# Designing a minibinder for a Leotiomyceta short-chain oxidoreductase

Target oxidoreductase: MASLDAPKTILETTLKEFQTDKIDILVNNAGLGGNAPLEEVTVEDYDRLMTVNVRAVLFMTQAVLPHINRGGRIVNLSSISSRGGYSTQSVYAASKAAVEGLTRVWATELGHKYGVTVNCVNPGPVDTDMYRAAGPVHLARMEEQNKKVPAEPRCGTEQDVADIVVFLCEERSRWVTGDTVCANGGMVYT

Starting binder: MTQEAVRRLVARALFGDDLDPLPRDAERDPSLRVKRIGGFVAIAVRPPDGRLMLIVPPEDSRRR

Modelled complex:
Amino acid sequence: MASLDAPKTILETTLKEFQTDKIDILVNNAGLGGNAPLEEVTVEDYDRLMTVNVRAVLFMTQAVLPHINRGGRIVNLSSISSRGGYSTQSVYAASKAAVEGLTRVWATELGHKYGVTVNCVNPGPVDTDMYRAAGPVHLARMEEQNKKVPAEPRCGTEQDVADIVVFLCEERSRWVTGDTVCANGGMVYT
Amino acid sequence: MTQEAVRRLVARALFGDDLDPLPRDAERDPSLRVKRIGGFVAIAVRPPDGRLMLIVPPEDSRRR
């Protein structure tokens, strides 16, 4: 996280590149990971994760807000970690739960004022290049976990999650706001 | 650009470690722009309905 000027710079450059003063959709995909047993959590790890996963989301949204069109969408990415209770994820889980909390407040506060909906998508493990590069032992453990996924015995694809994000950006999702959509195959429920 | 191509680009913007090169369908649509913005990694996509979507990737910007 370089500076408090990053949200303004990102916004101004986007408006310039697209020759507009308006944005329709903001997707906050902040997600810095970090694992430590509780007894090993440091102040530095706490600050780093909260700055990227929570503070950056808040101020990016604040910066976009004066430029968002009525009928717009804000979609935030959280994680099954916010609800699941997974070992070594104290700060990461707290940060992602905070994003789900911000989503509810913003849906209430901004709905009438800006004509927007504000939602979270809560994914589980996703079959990415990073996931596949984790090595045979880790992949074997994930395959055992995957057998328990209610929707299908697999982790999610990138497209499984992206399709839900896109749905929440479409006009037909207009009656969903303040919600956390659990796009994780049923690994966690709200 | 097709709805399917927009969904694929969004998947890459959310989860891809490297947005270069763009998917071939996205490279052929002049209304679709993915940019590094303001010294940080961010993605701006204009979907087929003319709406401007800003996708802000993780601040763990290992790519510029």

All structures and mutation effects described here are computed predictions, not measurements.

## Helix 1 and the loops

What happens when the binder changes phenylalanine 15 to arginine and glycine 38 to glutamine? Phe15, in helix 1, rests against target Val126, Thr128, Glu158 and Val161, while loop residue Gly38 grazes Thr13. The candidate is predicted to bind better and becomes the current lead. Arg15 keeps only Glu158, now through a salt bridge, and Gln38 brushes Thr9, Ile10 and Thr13. Charge pairing may help, though neither mutation is tested alone.

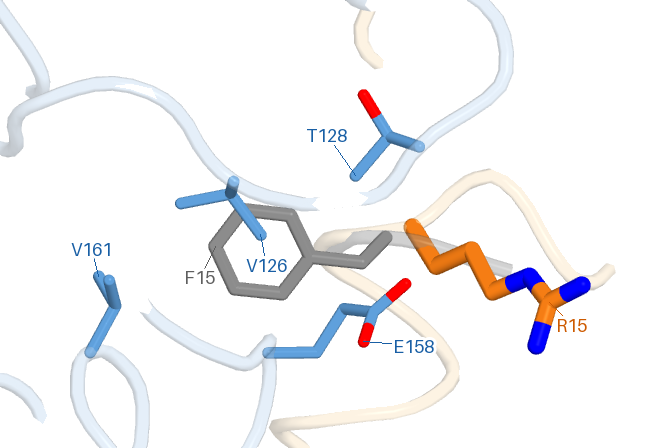
Phenylalanine 15 to arginine near target Val126, Thr128, Glu158 and Val161, with the old side chain gray, the new one orange and target residues blue. In every panel, a dashed line is a polar contact in that particular model; some don't hold up in repeat predictions, and the text doesn't count them.

How about valine 10 to isoleucine with glutamate 59 to arginine? Val10, in helix 1, touches target Ala162 and Val166; loop residue Glu59 skims Gly31, Leu32 and Val52. Predicted binding is weaker, so the lead stays. Ile10 loses Ala162, Arg59 remains marginal, and binder Arg7 switches its salt bridge from target Asp163 to Glu170. The larger isoleucine may nudge the helix out of place.

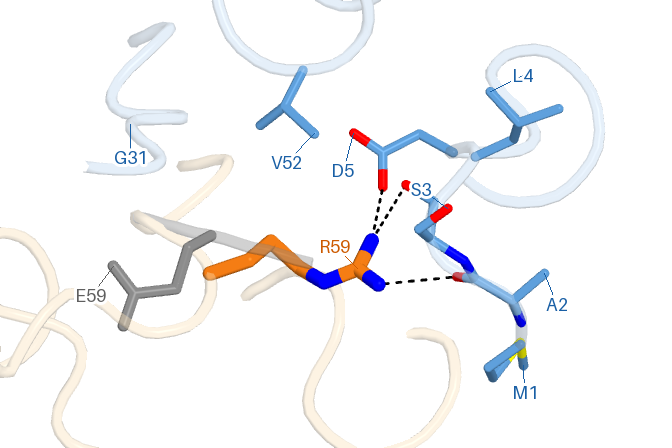
Glutamate 59 to arginine, with target Met1 through Asp5, Gly31 and Val52.

## The strands facing target Phe18

What follows from arginine 33 to leucine and lysine 35 to glycine, both in strand 1? Each original residue contacts target Phe18, and Lys35 also forms a salt bridge with Glu17. This candidate ranks far lower and is dropped. Leu33 touches Glu17 and Phe18, but Gly35 makes no lasting contact. Losing the salt bridge is a plausible cause, and glycine may also loosen the strand.

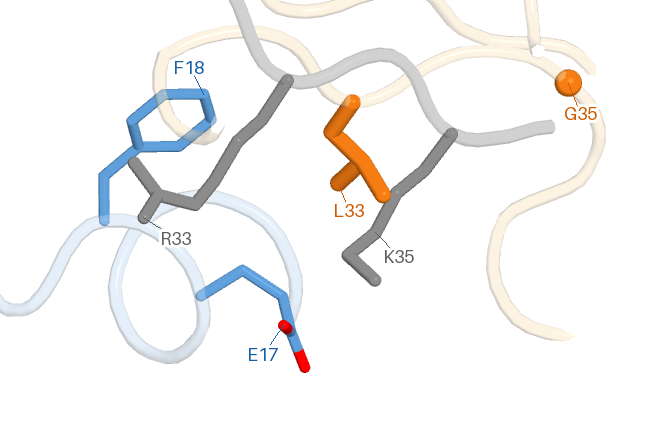
Arginine 33 to leucine and lysine 35 to glycine near target Glu17 and Phe18, with the old binder overlaid on the new pose.

What do arginine 8 to methionine and alanine 44 to lysine do? Arg8, in helix 1, hardly reaches target Gln159, while Ala44 in strand 2 lies against Phe18. Predicted binding is essentially unchanged, and the lead stands. Both replacements keep the same partners, suggesting room for different side chains.

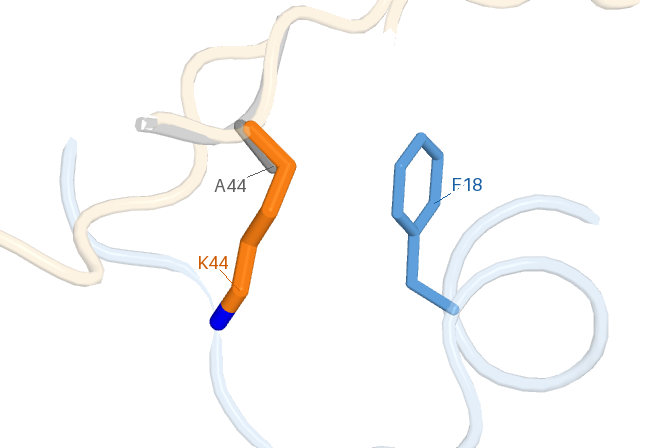
Alanine 44 to lysine beside target Phe18.

## Helix 1 and its partners

Does glutamine 3 to glutamate make a difference? Binder Gln3 hydrogen-bonds to target Glu170. The candidate ranks about level with the lead and is not adopted. Glu3 replaces that bond with a nearby like charge, so this contact probably contributes little.

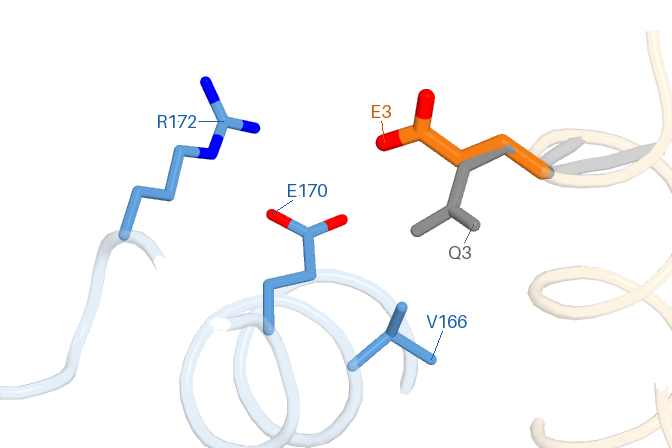
Glutamine 3 to glutamate near target Val166, Glu170 and Arg172.

What about leucine 14 to methionine with isoleucine 55 to glutamate? Leu14 nestles against target Asn29, Val161 and Ala162, with a backbone hydrogen bond to Asn29. Ile55, in strand 3, meets Val27. The pair is predicted to bind much worse and is discarded. No reliable bound arrangement emerges. Placing a charge against nonpolar Val27 could be costly, but methionine may share responsibility.

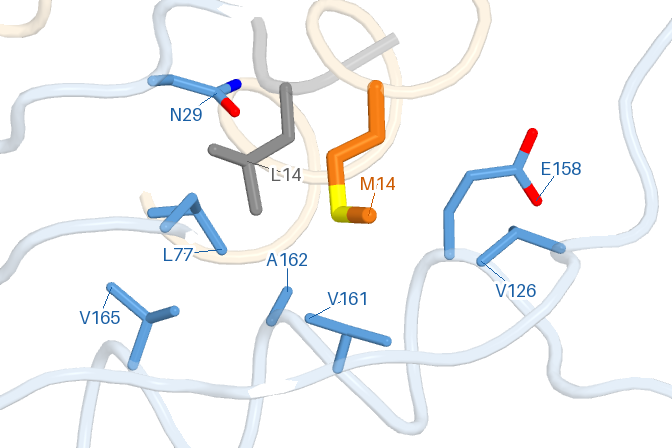
Leucine 14 to methionine among target residues including Asn29, Leu77, Val161 and Ala162.

How do arginine 8 to tyrosine and alanine 11 to glutamine fare? Arg8 only grazes target Gln159, whereas Ala11 sits against Glu158 and Gln159. Predicted binding is far weaker, leaving the lead in place. Tyr8 finds no stable partner and Gln11 keeps alanine's neighbors, while binder Arg7 loses its backbone hydrogen bond to target Gln159 and its packing against Asp163. Extra bulk at 11 may displace the helix, although tyrosine could contribute.

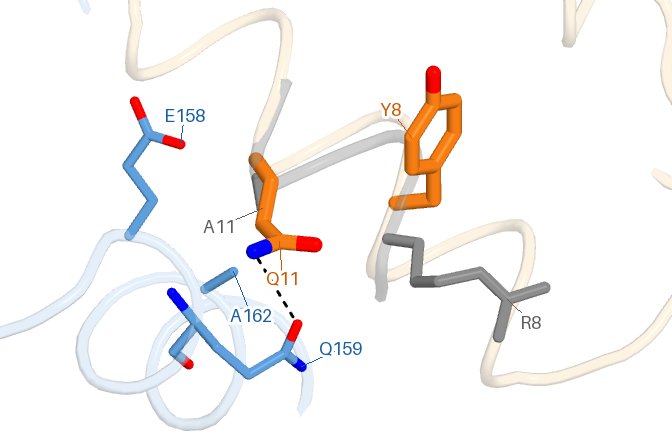
Alanine 11 to glutamine and arginine 8 to tyrosine near target Glu158, Gln159 and Ala162.

## The sheet and its connecting loop

What comes of lysine 35 to arginine and proline 57 to valine? Lys35 pairs with target Glu17 and touches Phe18; Pro57, in strand 3, brushes Asn29 and Ala30. The candidate ranks higher and takes over as the current lead. Arg35 preserves the salt bridge, and Val57 only skims Asn29. Binder Val10 gains target Val165, binder Arg33 gains Glu17, and the backbone bond to Asn29 passes from binder Leu14 to Ala13. The gain may reflect this resettling, which neither mutation can claim alone.

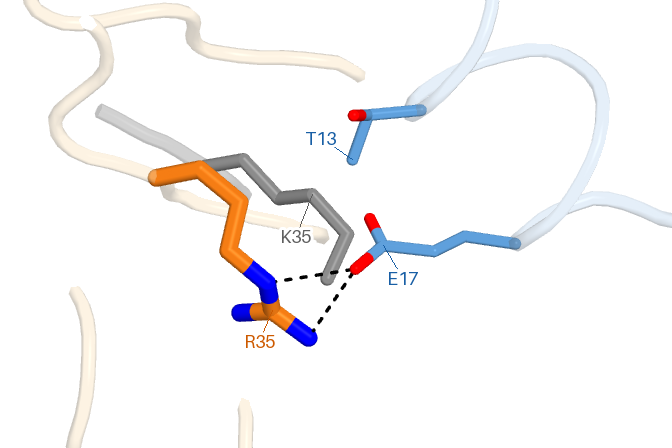
Lysine 35 to arginine near target Thr13 and Glu17, with the old binder overlaid on the new pose.

How does the loop respond to glutamine 38 to phenylalanine? In the current lead, Gln38 touches target Ser3 and Ala6 and hydrogen-bonds to Ala6's backbone. Predicted binding holds steady, so glutamine stays. Phe38 spreads across Ser3, Asp5, Ala6 and Thr9, and the added packing may offset the lost bond.

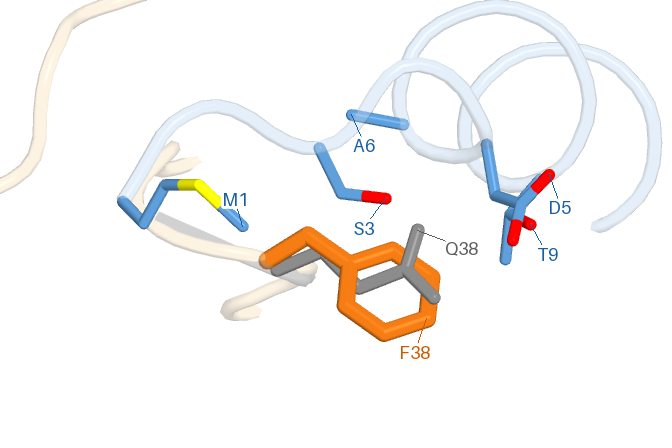
Glutamine 38 to phenylalanine beside target Ser3, Asp5, Ala6 and Thr9.

What is the effect of arginine 51 to asparagine in strand 3? Arg51 lies against target Asp24 and Ile25 and hydrogen-bonds to the backbones of Gly71 and Cys169, close to positively charged Arg73. The ranking hardly moves, and the lead is retained. Asn51 keeps only the packing. Relief from charge repulsion may balance the missing hydrogen bonds.

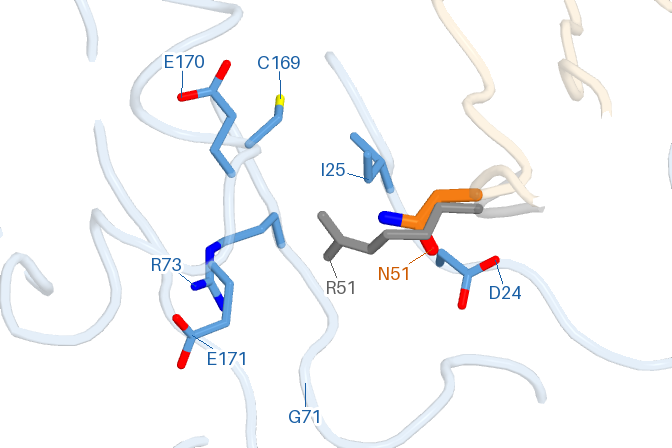
Arginine 51 to asparagine among target Asp24, Ile25, Gly71, Arg73 and Cys169.

Does proline 47 to valine matter? Pro47, in strand 2, has no persistent contact with the target. This candidate is predicted to bind better and becomes the lead. Val47 makes no contact either, but binder Arg51 leaves target Arg73 and Gly71, and binder Gln3 regains its bond to Glu170. Valine suits strands, so the benefit may come through the binder's own shape.

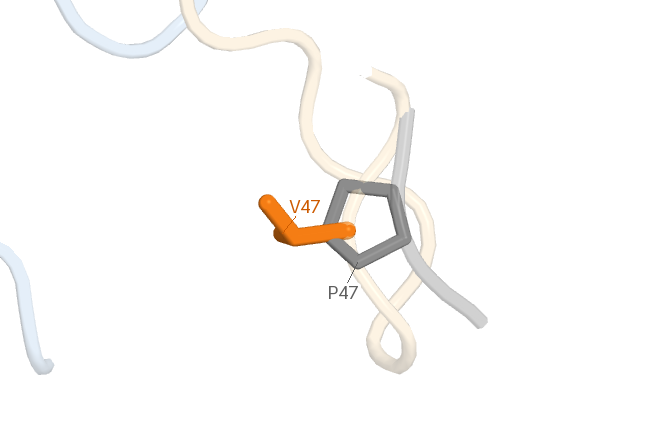
Proline 47 to valine, with no target residue close enough to draw.

## Helix 2, the sheet and the tail

What about proline 23 to phenylalanine and aspartate 25 to glutamate? Both sit in helix 2, without steady target contacts. Predicted binding is stronger, and both mutations are carried forward. Neither new residue engages the target, and binder Met53 loses target Cys169, so contacts do not explain the gain. Both replacements generally suit helices better, which might steady the fold.

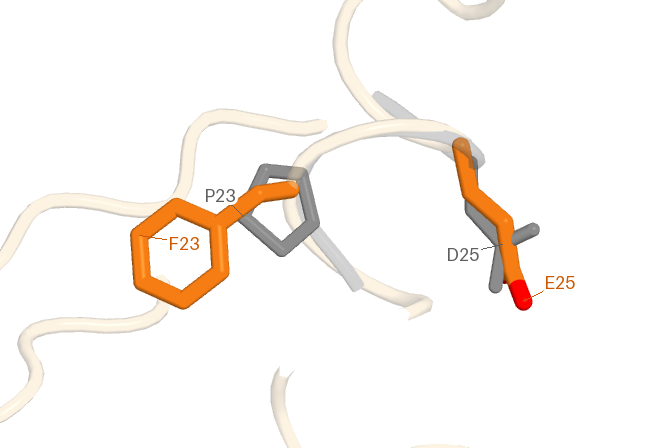
Proline 23 to phenylalanine and aspartate 25 to glutamate, with no target residue close enough to draw.

Where do serine 31 to methionine and proline 58 to phenylalanine lead? Loop residue Ser31 grazes target Phe18, and Pro58 in strand 3 rests on Ala30 and Val52. The candidate ranks about the same and is set aside. Met31 stays marginal, Phe58 adds Leu32, and binder Phe40 and Val56 gain contacts with target Ala30. More contact need not mean stronger predicted binding.

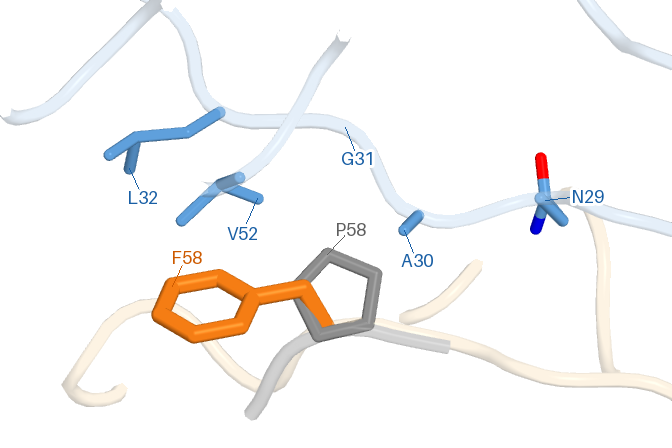
Proline 58 to phenylalanine near target Ala30, Leu32 and Val52.

What results from alanine 11 to isoleucine and phenylalanine 40 to tyrosine? Ala11 meets target Glu158 and Gln159; Phe40, in strand 2, touches Ala2, Ala6, Ile10 and Ala56. The pair is predicted to bind worse and is not kept. Ile11 adds Ala162 and Tyr40 loses Ala2. As with glutamine at 11, binder Arg7 loses its backbone bond to target Gln159, again suggesting crowding. Tyrosine's hydroxyl may also suit its nonpolar surroundings poorly.

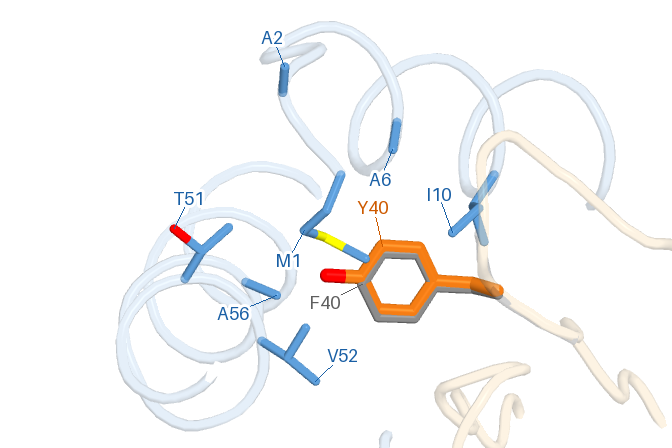
Phenylalanine 40 to tyrosine among target residues including Ala2, Ala6, Ile10 and Ala56.

How does the tail take arginine 62 to methionine and arginine 63 to lysine? Arg62 has no regular partner, while Arg63 touches target Met130. Predicted binding is similar, and the lead remains. Neither replacement holds on to the target, so the Met130 contact seems dispensable.

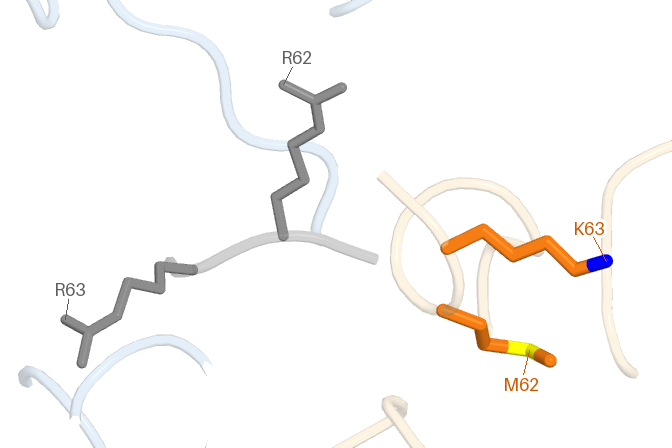
Arginine 62 to methionine and arginine 63 to lysine, with the old binder overlaid on the new pose and no target residue close enough to draw.

## What this target wants

The best design carries Arg15, Phe23, Glu25, Arg35, Gln38, Val47 and Val57. It ranks far above the starting binder, with a confidently modelled interface.

Final binder: MTQEAVRRLVARALRGDDLDPLFREAERDPSLRVRRIQGFVAIAVRVPDGRLMLIVVPEDSRRR

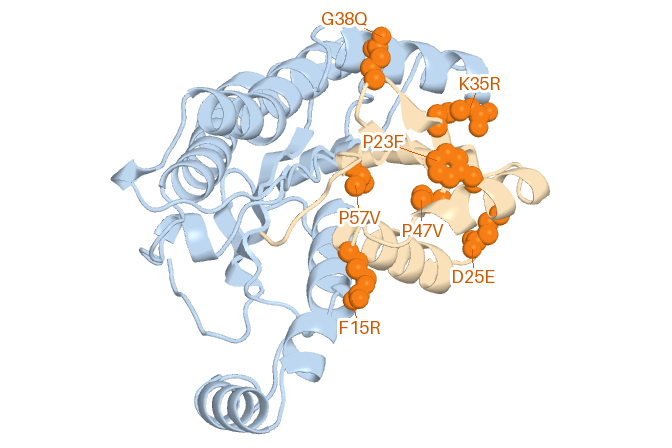
The final complex, with the target pale blue, the binder pale orange and side chains that differ from the start as orange spheres.

The predictions favor a binder whose strand 3 extends the target's sheet. Binder Leu52, Leu54 and Val56 make backbone hydrogen bonds along target Asp24 to Asn29, though these positions were never varied. Nonpolar side chains accompany them: Ile55 against target Val27, and Ile37 and Phe40 against target Ile10.

In helix 1, the predictions favor Val10, a small Ala11 and Leu14 against the target helix spanning Glu158 to Val166. Positive side chains at binder positions 7, 15 and 35 pair with target Asp163, Glu158 and Glu17, respectively. Binder positions 3, 38, 44, 51, 58, 62 and 63 appear tolerant, and replacing prolines at 23, 47 and 57 accompanies predicted gains.

The changes to avoid are extra bulk at binder position 10 or 11, glycine at 35, a charge at 55 and possibly tyrosine at 40. Each comes from a paired mutation, so its individual cost remains uncertain.